Interviewer: A glutamate sits on a helix of our target, a tautomerase enzyme from Gammaproteobacteria, facing a nanobody binder.

The target sequence is: MPTLNVSCAPLQPLQRKRLALAFTRQLKALGAETAHCMVFFNPLPQDCVFSAGMPMPIADRDGTPAQFHVRITLSAARDRLAHQALAEGLHACLRRHYPNAFLYLQFEPILPEHVFFSAGAPLINAAHPQGNTDS

The starting nanobody is: QVQLVESGGGMVQPGGSLRLSCAASGFTFEERVMSWVRRAPGKGPEWVSVITLTGTLSSYADSVEGRFTISRDNAKNTLYLQMNSLKPEDTALYYCARYLFLAPNRYGYWGQGTQVTVSS

Modelled complex:
């Protein structure tokens, strides 16, 4: 159940929808179930990113994002090739829309047994999806 | 419609070389992880190699590592397998396939195959 956290300068609603669909399509091309893919957009305020002690621009003069920081939560069982393939696909998606932006991607491994969710009842653990539960 | 057409198989003596090709159409080739799979006589499918979208990273089955090289040309929608130092146990029907890292069944669509025969 991949989760993407995208930090960048604020995007317009249509820009967010376009990226979220492109990222989800790339995950589907790697075999993910799209209903299990989540994309979060975290707008960055100005003066919130520093590198080597120096301020980094969040956006170009026209408001176009100058940088993207993407954290990808993915099952720890996924191997190096899966990480490379996903990084390549997300990079291609971002370059198509933001060819001049800096991109920083990192994978955050997680075990399914550490993931819980609820859609109104009952609480579900991702390692033990609804099989013999009475709901 | 999705098509994967393998070619370049044939008969070769042990120690010889062959280069397989797979022409892809009906999908965006450069957005897909690709693989080679083989089926030896009387055996089930065995994956051979896999390559990422850009070709930056690839992996091989232990039985072929060091002898086979997977590559891709995204401008030509073509996947390749360079097979060197061929052995009789490499005799098989070789398939080009889309690889699905995130799916329980790792293989998506695959082609009809090209025969490789290594005879001493």
């Amino acid at each position: 159940m991949p989760t993407l956290n995208v930090s960048c300068a604020p995007l317009q609603p249509l820009q967010r929808k376009r990226l979220a669909l492109a990222f989800t399509r790339q995950l589907k091309a790697l075999g993910a179930e799209t209903a299990h893919c989540m994309v979060f957009f975290n707008p960055l305020p100005q003066d919130c990113v520093f590198s080597a002690g120096m301020p980094m621009p969040i956006a170009d003069r026209d408001g176009t994002p100058a940088q993207f920081h993407v954290r990808i939560t993915l099952s720890a069982a996924r191997d190096r090739l899966a990480h490379q393939a996903l990084a390549e696909g997300l990079h291609a998606c971002l370059r198509r829309h933001y060819p001049n932006a800096f991109l920083y991607l990192q994978f955050e491994p997680i075990l399914p047994e550490h993931v819980f969710f609820s859609a109104g009842a009952p609480l579900i653990n991702a390692a033990h999806p609804q099989g013999n539960t009475d709901s | 419609q999705v098509q994967l057409v393998e070619s370049g198989g044939g008969m070769v003596q042990p120690g010889g070389s062959l280069r397989l090709s797979c022409a892809a159409s009906g999908f965006t080739f450069e957005e897909r992880v690709m693989s080679w799979v083989r089926r030896a006589p009387g055996k089930g499918p065995e994956w051979v190699s896999v390559i990422t979208l850009t070709g930056t990273l690839s992996s091989y089955a232990d039985s072929v590592e060091g002898r086979f090289t997977i590559s891709r040309d995204n401008a030509k929608n073509t996947l390749y397998l360079q097979m060197n130092s061929l052995k009789p146990e490499d005799t098989a029907l070789y398939y080009c396939a889309r690889y699905l890292f995130l799916a329980p069944n790792r293989y998506g669509y695959w082609g009809q195959g090209t025969q490789v025969t290594v005879s001493s």

How do they meet?

Designer: That glutamate is Glu88, counting sequentially along each chain, with no antibody numbering scheme. The binder's CDR2 loop lies along its helix, CDR3 reaches target Leu30, Gly31 and Arg78, and CDR1 sits by target Gln26 and Ala29. All structures and changes in binding here are predictions, not measurements.

Interviewer: What does E31T+A103S do?

Designer: Predicted affinity rises, and this mutant becomes the current lead. Binder Thr31 keeps the backbone hydrogen bond to target Gln26 but gives up glutamate's salt bridge to target Arg96. Binder Ser103 rests against target Gly31, as alanine did. These contacts don't explain the gain, and neither replacement can be credited alone.

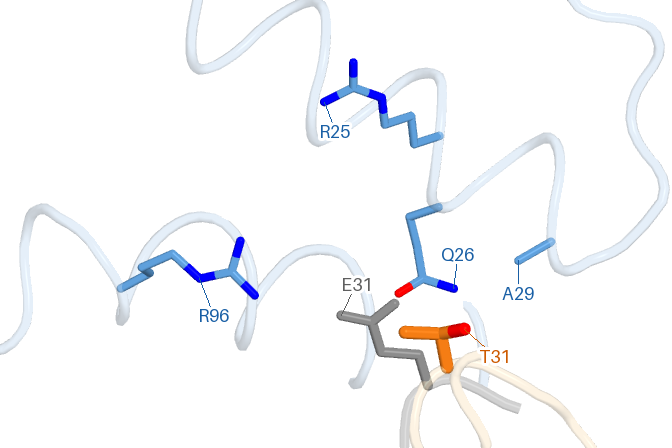
E31T, with the old side chain gray, the new one orange, and target Arg25, Gln26, Ala29 and Arg96 blue. These views use one predicted model apiece and draw its polar contacts as dashes; the discussion ignores those that don't recur across predictions.

Interviewer: And T56G, in CDR2?

Designer: The modelled interface improves, so the replacement stays. Binder Thr56 only grazed target Gln84 and Glu88, whereas glycine hydrogen-bonds to Glu88 through its backbone. Glycine's flexibility may let the loop turn toward the carboxylate. Binder Tyr99 also gains contact with target Leu81.

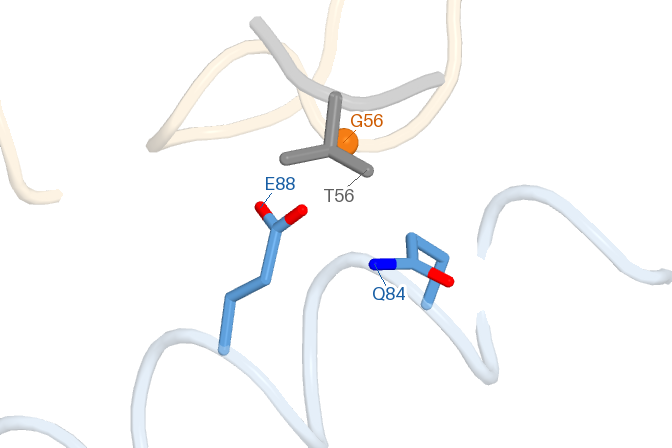
T56G beside target Gln84 and Glu88.

Interviewer: What about L100I, in CDR3?

Designer: Predicted affinity falls sharply, and leucine stays. Binder Leu100 lies against target Leu30 and Gly31, which isoleucine hardly reaches, and neighbouring binder Phe101 loses its backbone hydrogen bond to Leu30. Isoleucine branches closer to the main chain, which probably disturbs the loop's fit.

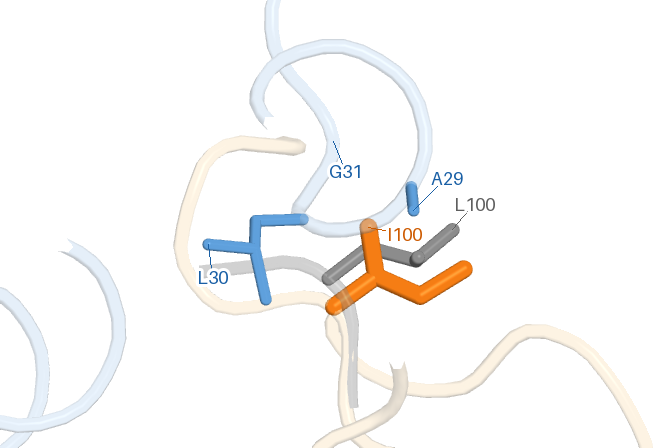
L100I with target Ala29, Leu30 and Gly31.

Interviewer: How does L102P fare?

Designer: It is predicted to impair binding severely and is dropped. Binder Leu102 makes a backbone hydrogen bond with target Leu30 and covers target Leu30, Gly31 and Ala32. Proline merely brushes target Arg78, and binder Leu100 loses its contacts too. Proline has no amide hydrogen and constrains the backbone, so it likely breaks the pairing between the chains.

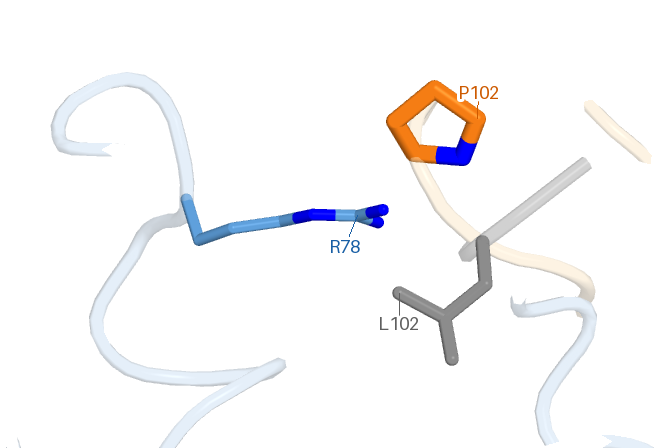
L102P near target Arg78, with the old binder laid onto the new pose.

Interviewer: Back in CDR2, what happens with T52W?

Designer: The modelled interface deteriorates greatly, so the current lead stands. Binder Thr52 nestles among target Leu81, Gln84 and Ala85 and hydrogen-bonds to target Glu88. With tryptophan, the nanobody cannot be placed reliably. The ring is plausibly too large for a spot so close to the helix.

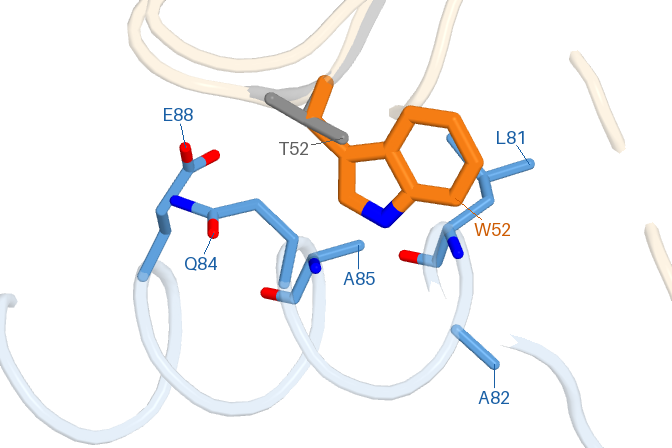
T52W laid onto the earlier design's pose, with target Leu81, Gln84, Ala85 and Glu88.

Interviewer: And F101I?

Designer: Predicted affinity rises, making this the current lead. Binder Ile101 keeps phenylalanine's backbone hydrogen bonds to target Leu30 and Arg78, while trading contact with target Ala85 and Leu86 for Leu81. Binder Leu102 now reaches target Leu86 and Arg78, with a backbone hydrogen bond to the latter. A smaller hydrophobic side chain may give its neighbour room to settle.

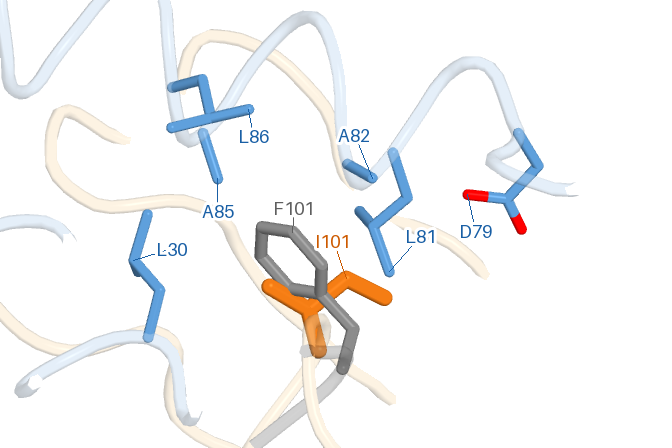
F101I among target Leu30, Leu81, Ala82, Ala85 and Leu86.

Interviewer: What comes of S103W?

Designer: Predicted affinity drops steeply, and serine is retained. Binder Trp103 still touches target Gly31 and adds target Glu33, so the contacts don't account for the loss. A bulky ring may be awkward beside that acidic residue, but that is a guess.

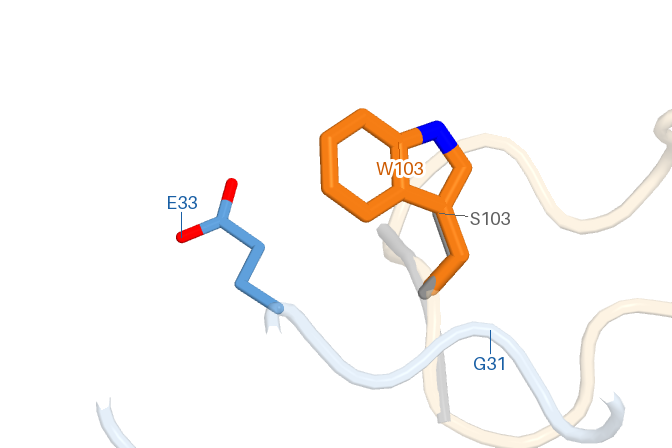
S103W beside target Gly31 and Glu33.

Interviewer: How about R32G+S103R?

Designer: Predicted affinity is about level, so the current lead is unchanged. Binder Arg32 leaned on target Ala29 and hydrogen-bonded to its backbone. Glycine does neither, though binder Arg98 now bonds to that backbone. Binder Arg103 keeps the contact with target Gly31 and forms a salt bridge with target Glu33. Gains and losses may cancel.

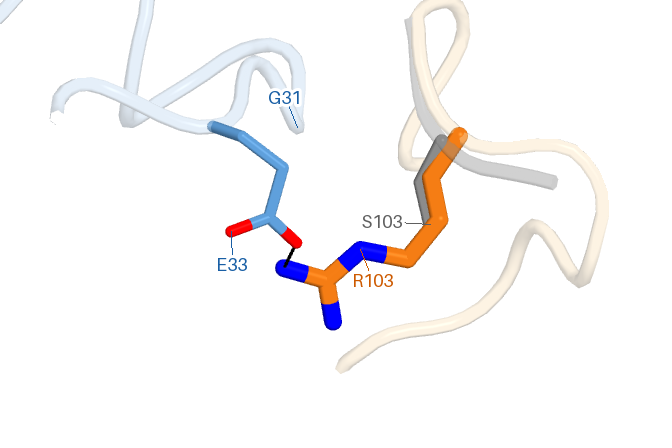
S103R with target Gly31 and Glu33.

Interviewer: What does R32Q+L53W+L57T do?

Designer: This mutant is predicted to impair binding greatly and is set aside. In the current lead, binder Arg32 meets target Ala29, binder Leu53 meets target Ala85 and Glu88, and binder Leu57 lies along target Arg80, Leu81 and Gln84. The mutant has no dependable placement, so I can't describe new contacts or single out a replacement.

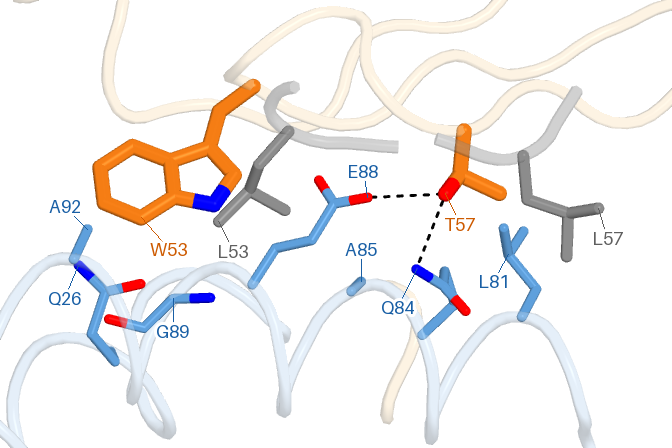
L53W and L57T with target residues including Leu81, Gln84, Ala85 and Glu88.

Interviewer: And T31H+T54H?

Designer: The modelled interface deteriorates, and both threonines stay. The histidines preserve the backbone hydrogen bonds to target Gln26 and Glu88. However, binder His54 lacks the side-chain hydrogen bond and close fit that Thr54 had with Glu88. Losing that hydroxyl is a likely cause, although the replacements come together.

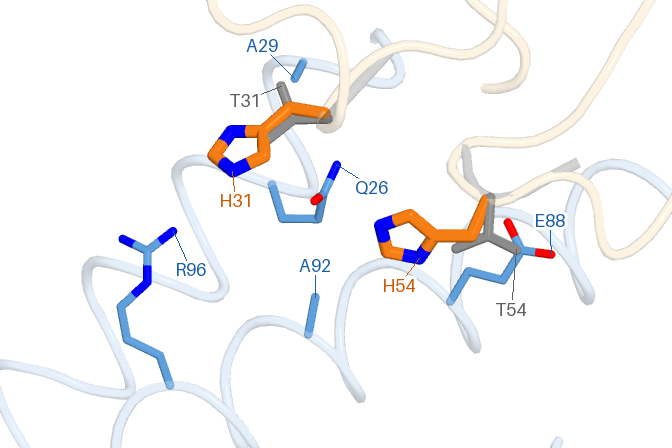
T31H and T54H with target Gln26, Ala29, Glu88, Ala92 and Arg96.

Interviewer: What about T52N?

Designer: Predicted affinity falls a long way, so it isn't kept. Binder Asn52 touches target Ala85 and hydrogen-bonds to the backbone of target Leu81, but threonine's bond to target Glu88 is gone, as is the one from binder Gly56. Being small and polar seems insufficient without the right geometry.

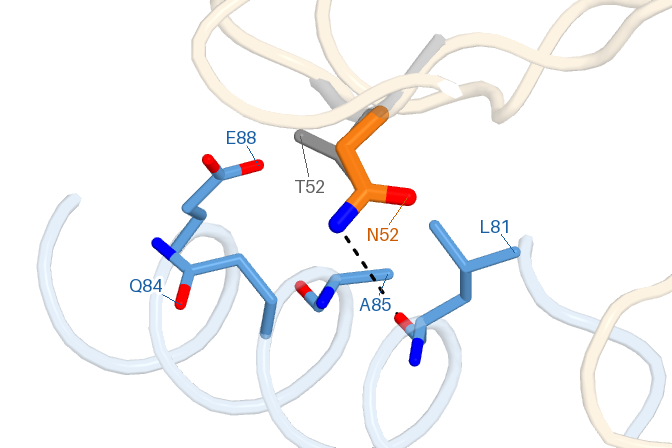
T52N among target Leu81, Gln84, Ala85 and Glu88.

Interviewer: And T52R?

Designer: It is predicted to impair binding severely, and threonine remains. Arginine could in principle pair with target Glu88, yet no trustworthy arrangement of the complex emerges. Its long side chain probably cannot fit where binder Thr52 tucks against the helix.

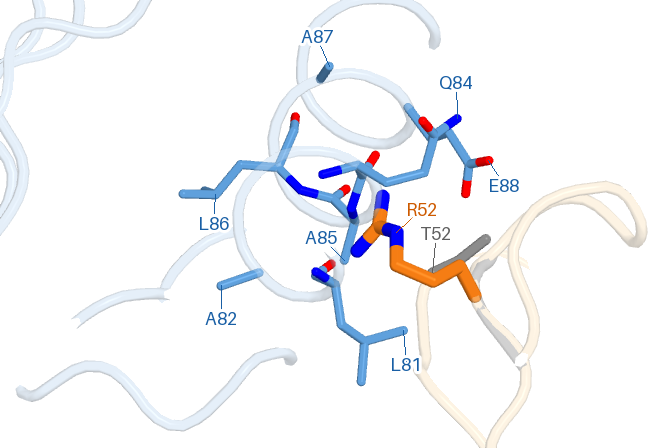
T52R laid onto the earlier design's pose, with target residues including Leu81, Ala85 and Glu88.

Interviewer: How does T52F+L102Y fare?

Designer: The modelled interface deteriorates badly, and neither replacement is kept. Rings replace both binder Thr52, a partner of target Glu88, and binder Leu102, which fits between target Leu30 and Arg78. The resulting pose is too uncertain to read. Crowding at binder position 52 would match the earlier mutants, leaving tyrosine's own effect unknown.

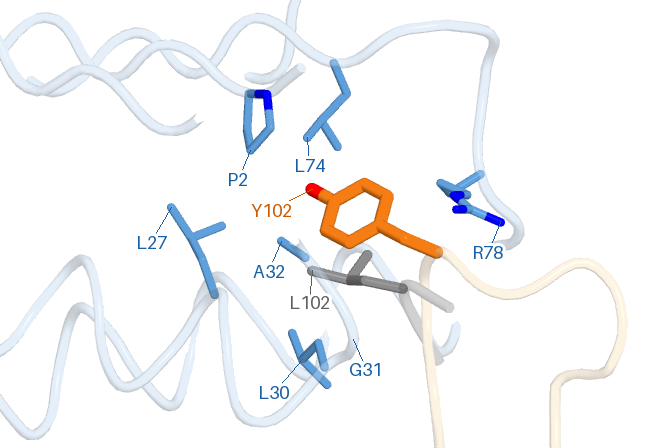
L102Y with target residues including Leu30, Gly31, Ala32 and Arg78.

Interviewer: What happens with R32S+L53F?

Designer: Predicted affinity falls sharply, so the current lead holds. Binder Ser32 loses arginine's hold on target Ala29. Binder Phe53 keeps the backbone bond to target Glu88 but shifts from target Ala85 to Gly89, and binder Thr52 parts from target Leu81. The ring may displace CDR2, though the loss in CDR1 could contribute as well.

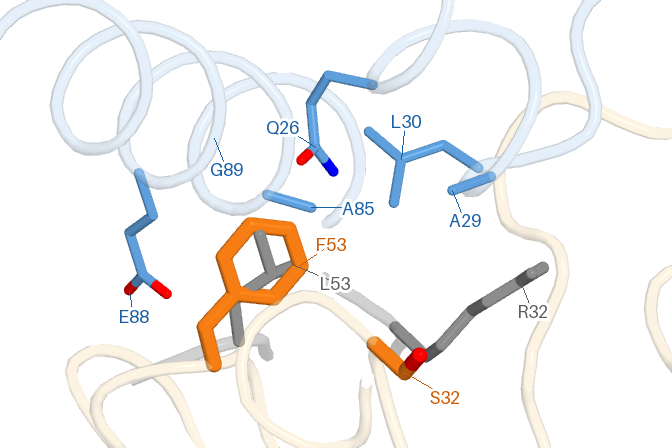
L53F and R32S with target residues including Ala29, Ala85, Glu88 and Gly89.

Interviewer: And Y99V, in CDR3?

Designer: Predicted binding is essentially unchanged, and tyrosine stays. Binder Tyr99 only skims target Leu81 in the current lead, and valine makes no lasting contact, so there seems little to lose.

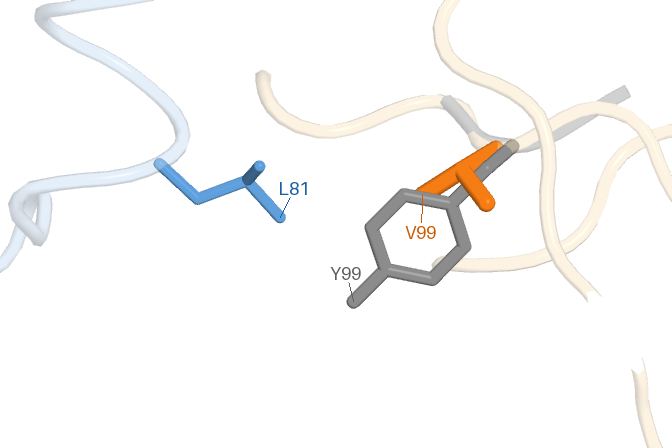
Y99V near target Leu81.

Interviewer: What does R32Y+I101V+G108D do?

Designer: It is predicted to improve binding and becomes the current lead. Binder Tyr32 rests on target Ala29 without arginine's hydrogen bond. Binder Val101 still touches target Leu30, Leu81 and Ala82 and keeps its backbone bond to Leu30, but loses the one to target Arg78. Binder Asp108, like the glycine before it, has no stable target partner. The contacts don't explain the gain, which belongs to the combination.

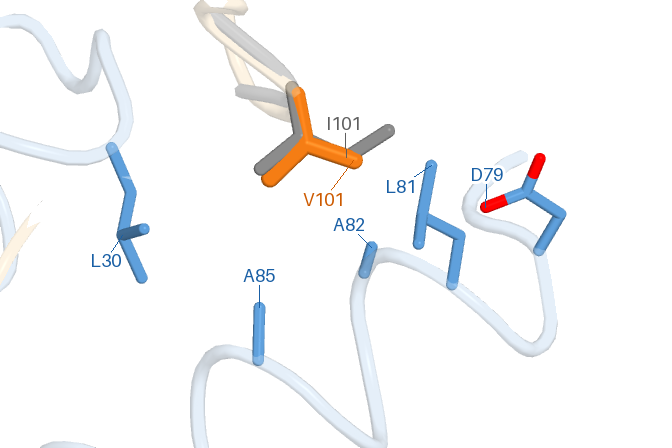
I101V among target Leu30, Asp79, Leu81, Ala82 and Ala85.

Interviewer: Which design ranks best overall?

Designer: That one, carrying E31T+R32Y+T56G+F101V+A103S+G108D relative to the start. Its predicted affinity is far higher than the starting nanobody's, and its interface is modelled with confidence.

Its sequence is: QVQLVESGGGMVQPGGSLRLSCAASGFTFETYVMSWVRRAPGKGPEWVSVITLTGGLSSYADSVEGRFTISRDNAKNTLYLQMNSLKPEDTALYYCARYLVLSPNRYDYWGQGTQVTVSS

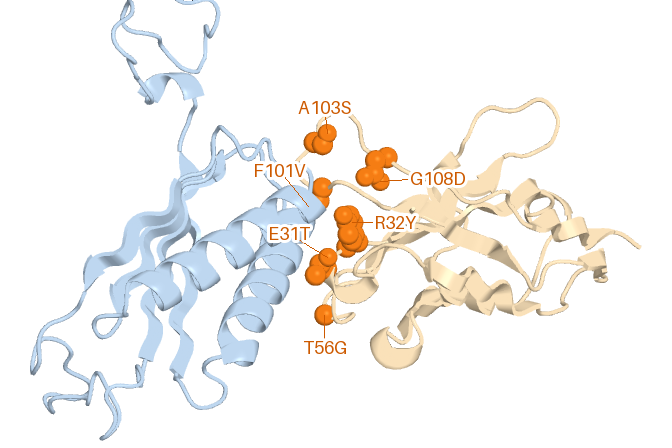
The whole final complex, with the target pale blue, the binder pale orange and side chains that differ from the start as orange spheres.

Interviewer: So what does this target want from a binder?

Designer: The predictions favor a compact CDR2 that surrounds target Glu88 with hydroxyl and backbone hydrogen bonds. On the binder, that means threonine at 52 and 54 and glycine at 56, with leucines at 53 and 57 lying along the helix.

They also favor a hydrophobic CDR3 whose backbone pairs with target Leu30: leucine at binder positions 100 and 102, and an aliphatic residue smaller than phenylalanine at 101. Binder position 99 tolerates valine, while 31, 32 and 103 can vary in some combinations.

They disfavor bulky residues or asparagine at binder position 52, isoleucine at 100, proline at 102 and tryptophan at 103. Rings at binder positions 53, 54 and 102 are suspect too, though each appears only alongside other replacements.